# Shaping a minibinder against a DUF718 domain protein

An arginine sits in a loop of our target, a DUF718 domain protein from Dikarya, offering a positive charge, hydrogen bond donors and a long side chain to lie against. Facing it is a helical minibinder of 74 residues.

Target: MSQAVHRFAQIVKLKPQHLAEYKDVHARVWPDVLAQIKQCNIKDYSIFYDDKSHVLFASFKYVGSDYKADMALMAENPRVREWWRMTDAWQESVVPGAVSSEAGEPSWWKPVEEVFYMP

Starting binder: LYESVMLFAQNEEEKRRLKRVYEEVLSRVRALGPGVSDEEIKAIMLAAAKKEGFPESLGRAIATVFIFRYRESQ

Predicted complex (target, then binder):
Amino acid sequence: MSQAVHRFAQIVKLKPQHLAEYKDVHARVWPDVLAQIKQCNIKDYSIFYDDKSHVLFASFKYVGSDYKADMALMAENPRVREWWRMTDAWQESVVPGAVSSEAGEPSWWKPVEEVFYMP
Amino acid sequence: LYESVMLFAQNEEEKRRLKRVYEEVLSRVRALGPGVSDEEIKAIMLAAAKKEGFPESLGRAIATVFIFRYRESQ
């Protein structure tokens, strides 16, 4: 029986004066945050940065069975919430009405459409 | 506040260094009183973190978290 794999892509802006701290914390992600991401069935998680547009582009695969439930568990983790408060301070959401990652909706990261995929 | 700063430590040596950073920064920030600015707190954090051998960019990350939690506690 094959496991369902969902692909996600998201964008947010980085405040460019904060690039160095953004890179440093992602080289040393807190272990509890990494563990929660794994427990929430997220794989192949990458964040890319374009220094001209100041866009952070994230992509990942979700290999679990209940995305909404897994994201709710992630949002309950106090280490993840502390992480989000830190990174939100360095970012600017492009989603109208978004206030924080902790608020959950509107989403802080903007979901973007997949227009091509080749396995 | 202390717990949030300690999230940045990756081993026991860094825990000891960050404890020294935290104690120095908190003492100096309190001495400046309730009018202390975020810029002043950041400068104090950067100096203390540098003294303990942390990169400046990591000091700025710690300052971000410290400022949030310090303002919440006031």

Every structure and binding outcome here is computed, not measured.

That arginine, Arg28, shares its loop with the target's Trp30. The binder's first helix meets this loop, while its fourth runs across the target's helices, from Asp24 to Met86 and Trp90. Each candidate makes two swaps in the best design so far.

Candidate 1. Problem: What does Leu58Arg + Glu72Asp do in the fourth helix? Solution: Predicted affinity decreases sharply. Position 58 loses its backbone hydrogen bond to target Asp24 and puts a positive charge against Arg28, which probably repels it. The shorter Asp72 loses the salt bridge to target Arg85, and the binder shifts.

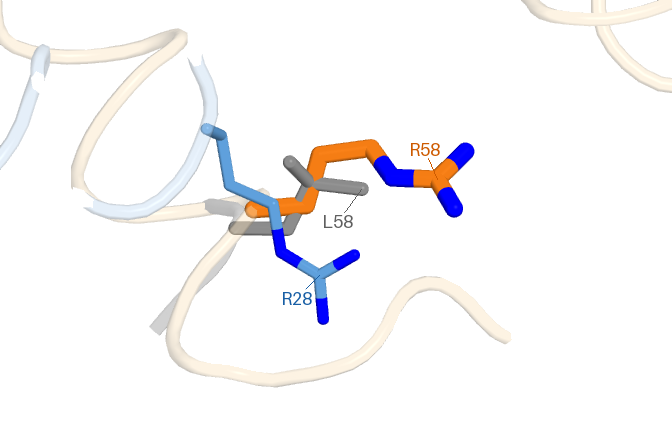
Leu58Arg beside target Arg28, with the old side chain gray, the new one orange and the target's residue blue. Each close-up shows one of several predicted models, with close polar atoms joined by dashes; the text counts only contacts that most of the models share.

Candidate 2. Problem: How does Ser57Tyr + Arg60Lys fare in the same helix? Solution: Predicted affinity increases, and both swaps carry forward. Binder Ser57 hydrogen bonds to target Asp24, whereas the broad tyrosine ring lies against Ala27 and Arg28. Position 60 trades a salt bridge with target Glu21 for packing against Asp24. The binder resettles with its Phe8 and Leu58 also against target Arg28, so better coverage of that arginine may explain the gain.

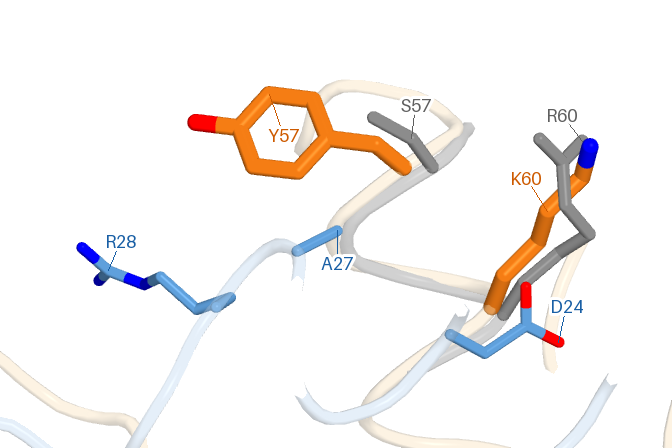
Ser57Tyr + Arg60Lys with target Asp24, Ala27 and Arg28.

Candidate 3. Problem: What about Val65Ile + Phe68Asp, farther along? Solution: The pair is expected to hurt badly, and no reliable binding arrangement emerges. Beforehand, binder Val65 touches target Trp30 and Met86, while binder Phe68 covers Met86, Ala89 and Trp90. A charged aspartate probably suits that greasy patch poorly, though isoleucine may also crowd it.

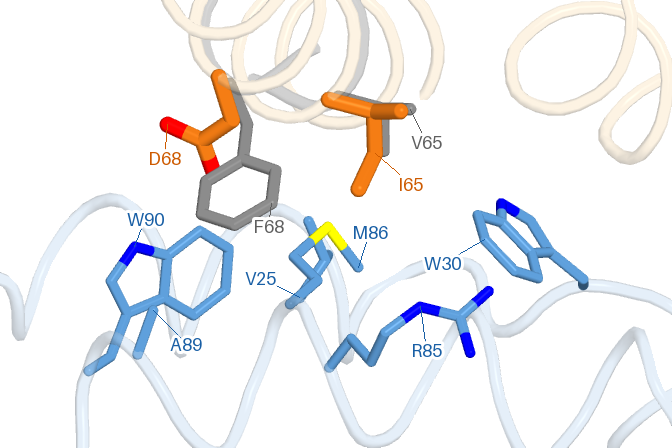
Val65Ile + Phe68Asp overlaid on the earlier pose, near target Trp30, Met86 and Trp90.

Candidate 4. Problem: What happens with Phe8Gln + Phe68Met? Solution: Predicted affinity decreases. In the first helix, Gln8 keeps the backbone hydrogen bond to target Arg28 and the contact with Trp30, but no longer rests against the arginine. Met68 holds target Met86 and Trp90 but loses Ala89. Flat rings may fill these surfaces better than flexible chains.

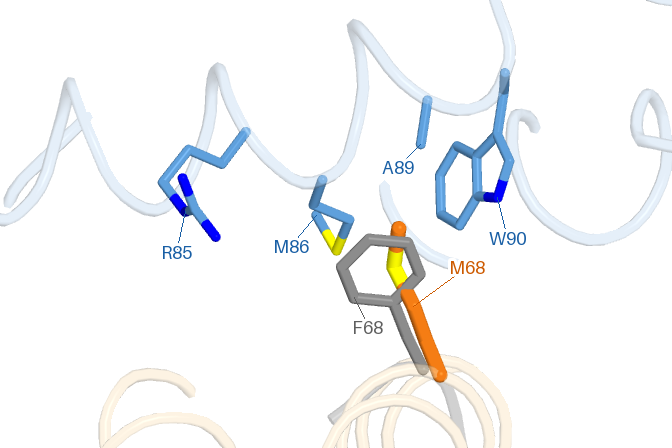
Phe68Met with target Met86, Ala89 and Trp90.

Candidate 5. Problem: How does Ser4Thr + Phe68Asp compare? Solution: It is predicted to destabilize the complex greatly, leaving the binder's placement uncertain. Binder Ser4 ordinarily hydrogen bonds to target Glu82. Aspartate facing the hydrophobic patch is again a suspect, but it is not tested alone.

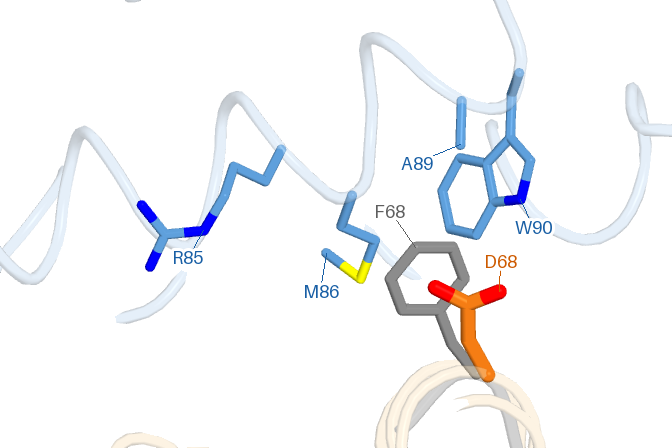
Phe68Asp overlaid on the earlier pose, near target Met86, Ala89 and Trp90.

Candidate 6. Problem: What comes of Lys42Ile + Leu58Met? Solution: Predicted affinity decreases steeply. Position 42, in the third helix, loses its faint contact with target Asp24, and Met58 only grazes the target's Arg28, where leucine packs. Looser packing and a lost positive charge near Asp24 could both contribute.

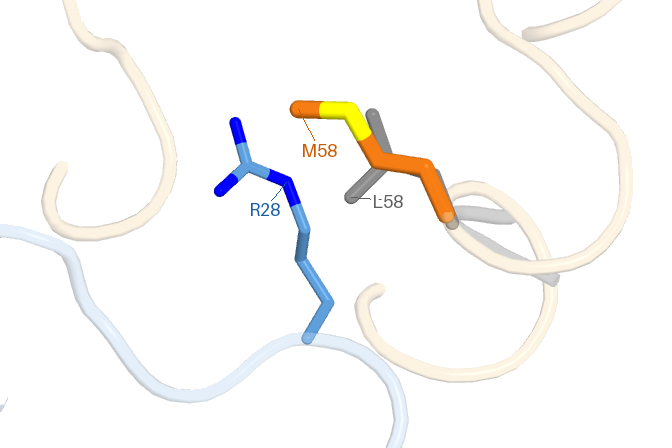
Leu58Met beside target Arg28.

Candidate 7. Problem: Does Gln10Leu + Lys42Gln change the picture? Solution: It is expected to hurt severely, with no dependable pose. Binder Gln10, in a loop, normally leans on target Arg28, and binder Lys42 brushes Asp24. Those contacts alone do not explain so large a loss.

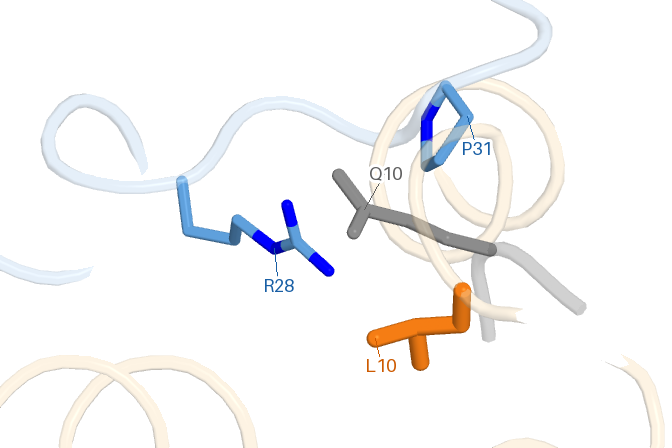
Gln10Leu overlaid on the earlier pose, near target Arg28 and Pro31.

Candidate 8. Problem: What does Ala9Leu + Leu58Met do? Solution: Predicted affinity decreases greatly, and the binding geometry is unresolved. The binder's loop residue Ala9 just reaches target Pro31, so leucine might crowd it. Methionine may again loosen the contact with target Arg28.

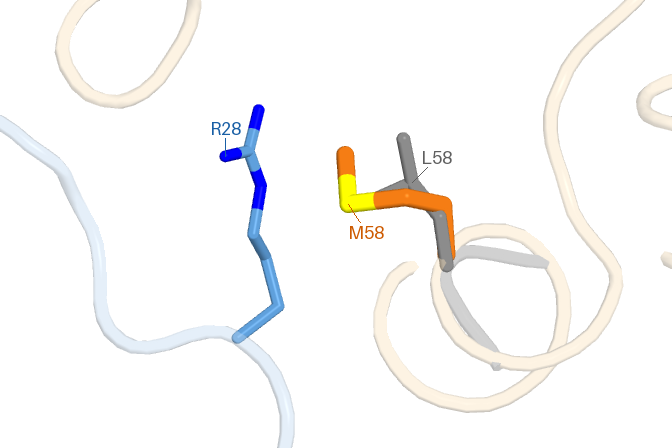
Leu58Met overlaid on the earlier pose, near target Arg28.

Candidate 9. Problem: How does Leu7Arg + Tyr57Leu fare? Solution: Predicted affinity is essentially unchanged, and neither swap is kept. Arg7 preserves leucine's contacts with target Trp30 and Arg79 and adds a salt bridge to Glu82, though it sits near Arg79's like charge. Binder Lys42 gains a salt bridge to target Asp24, but Leu57 only skims the target's Ala27 and Arg28. Gains and losses may cancel.

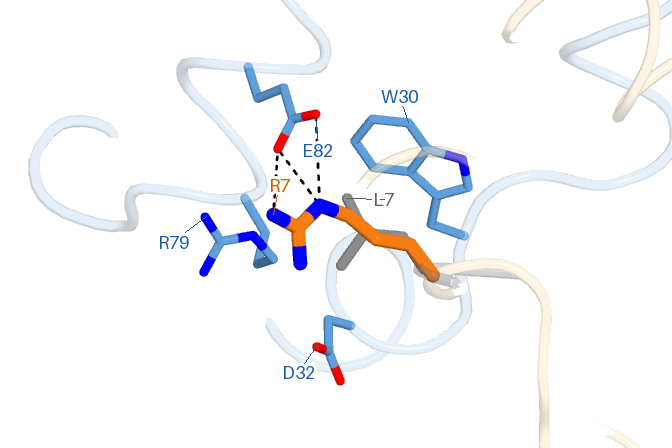
Leu7Arg with target Trp30, Arg79 and Glu82.

Candidate 10. Problem: What about Leu7Ile + Glu14Ser? Solution: The pair is predicted to destabilize the complex strongly, and no trustworthy pose remains. Serine cannot replace the salt bridge from Glu14, in the binder's second helix, to target Arg28. Isoleucine's different branching may also fit target Trp30 less well.

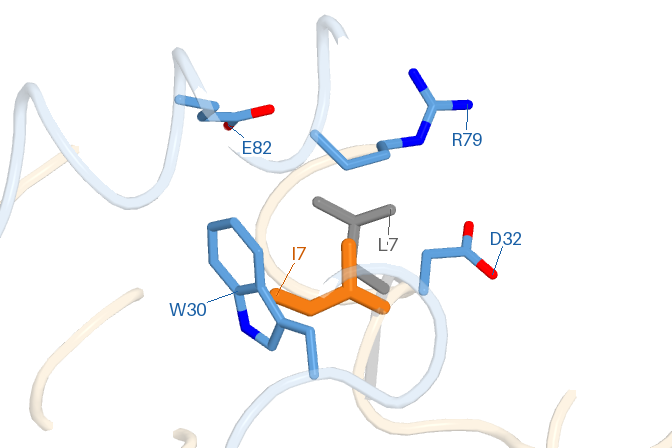
Leu7Ile overlaid on the earlier pose, near target Trp30 and Arg79.

Candidate 11. Problem: What follows from Leu7Lys + Ala61Val? Solution: Predicted affinity decreases sharply, with the binder's position in doubt. Binder Ala61 lightly touches target Asp24, Val25 and Arg28, perhaps leaving no room for valine. Lysine may disturb packing against target Trp30, although candidate 9 suggests position 7 can accept a positive charge.

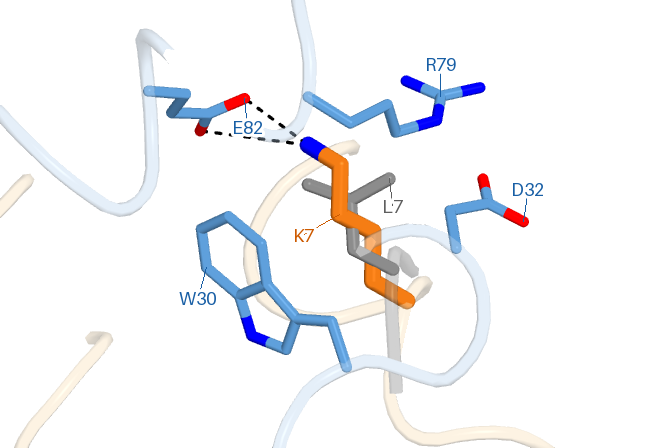
Leu7Lys with target Trp30, Arg79 and Glu82.

Candidate 12. Problem: How does Tyr57Gln + Lys60Ser compare? Solution: It is expected to hurt. Ser60 hydrogen bonds to target Asp24, and binder Lys42 gains a salt bridge there, but Gln57 keeps only a trace of tyrosine's packing. Target Arg28 also loses its hydrogen bond with binder Phe8, its contact with Gln10 and its salt bridge with Glu14, which probably outweighs the gains.

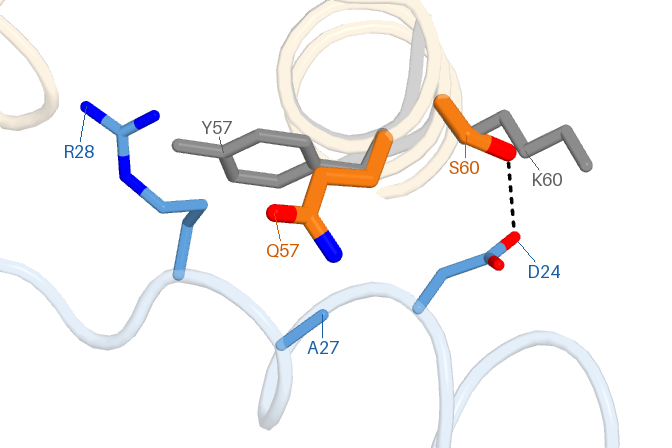
Tyr57Gln + Lys60Ser with target Asp24, Ala27 and Arg28.

Candidate 13. Problem: What happens with Leu7Ala + Thr64Leu? Solution: Predicted affinity decreases greatly. The small Ala7 keeps target Trp30 but loses Arg79. Binder Thr64 nestles against target Glu21, Val25 and Trp90, whereas leucine meets only Glu21. Binder Phe68 loses Trp90 too, suggesting a poorer fit along both binder helices.

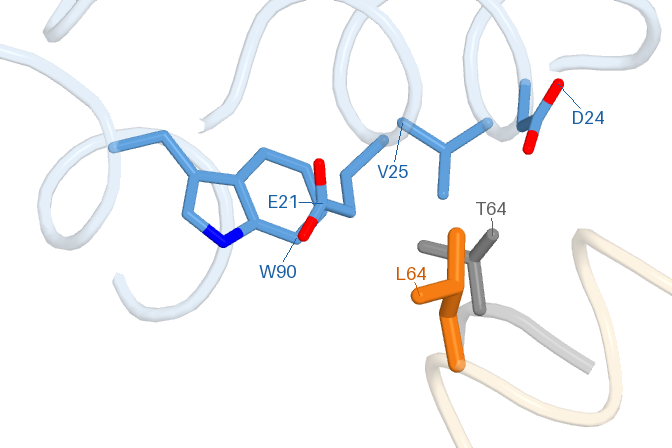
Thr64Leu with target Glu21, Val25 and Trp90.

Candidate 14. Problem: What does Leu58Gln + Thr64Ile do? Solution: It is expected to hurt badly, and the binder cannot be placed with confidence. Glutamine may cover target Arg28 less well than leucine, while isoleucine may be too bulky for threonine's spot beside target Val25 and Trp90.

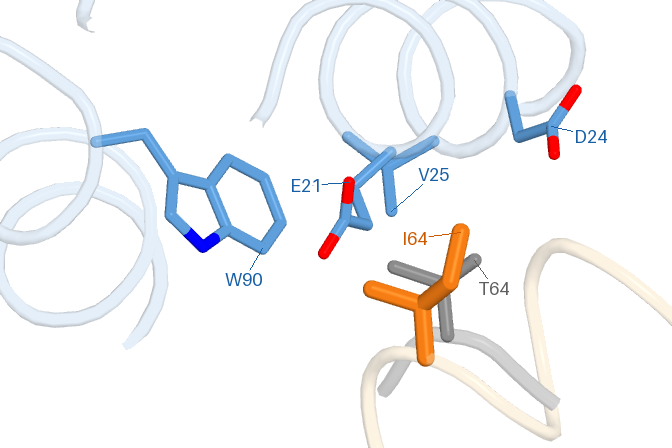
Thr64Ile with target Glu21, Val25 and Trp90.

Candidate 15. Problem: How does Lys60Gln + Ala61Gly fare? Solution: It is predicted to destabilize the complex severely, yielding no credible arrangement. Glutamine removes a positive charge that lies against target Asp24. Glycine removes alanine's methyl group from beside target Val25 and may loosen the binder's helix.

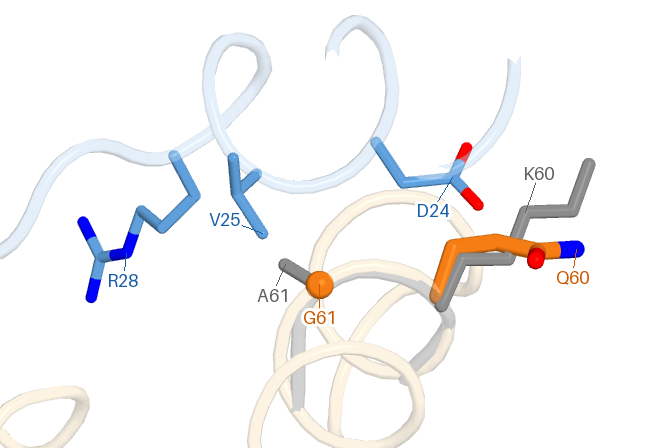
Lys60Gln + Ala61Gly overlaid on the earlier pose, near target Asp24, Val25 and Arg28.

Candidate 16. Problem: What comes of Leu58Tyr + Lys60Arg? Solution: Predicted affinity increases greatly, and both swaps are kept. Tyr58 lies against target Arg28 as leucine does and adds a hydrogen bond to it. Arg60, like lysine, rests on target Asp24. The new bond is a plausible reason, though the two swaps are not tested separately.

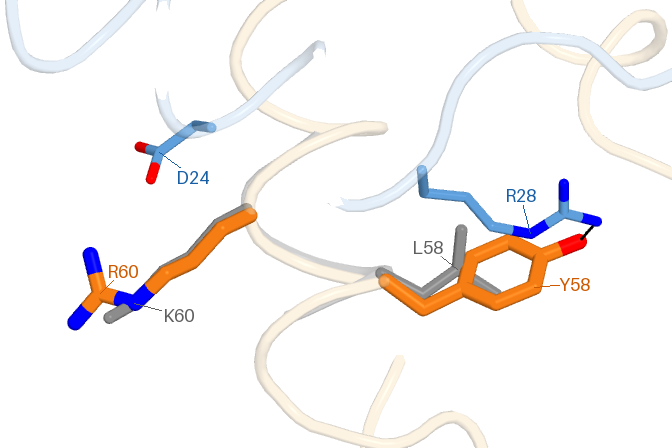
Leu58Tyr + Lys60Arg with target Asp24 and Arg28.

Candidate 16 is the best design overall, with predicted affinity far above the start. Because position 60 returns to arginine, its net change is Ser57Tyr + Leu58Tyr.

Final binder: LYESVMLFAQNEEEKRRLKRVYEEVLSRVRALGPGVSDEEIKAIMLAAAKKEGFPEYYGRAIATVFIFRYRESQ

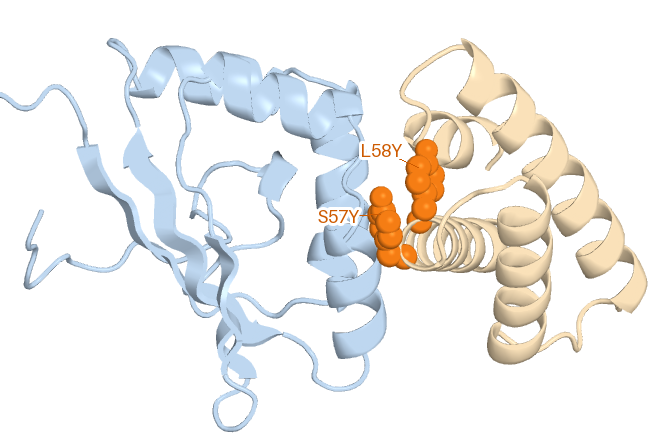
The final complex, with the target pale blue, the binder pale orange and side chains that differ from the start as orange spheres.

The predictions favor a binder that surrounds target Arg28, using tyrosines at 57 and 58, Phe8 and Gln10 for further packing, and Glu14 for an opposite charge. They also favor hydrophobic cover from binder Leu7, Val65 and Phe68 over target Trp30, Met86 and Trp90. Between these regions, they prefer compact side chains at binder positions 61 and 64, and a long, positive one at 60 beside target Asp24.

Since all swaps come in pairs, the cautions are inferences. The predictions disfavor aspartate at binder position 68, arginine, methionine or glutamine at 58, extra bulk at 61 or 64, glycine at 61, and giving up the network around target Arg28 for polar contacts with Asp24.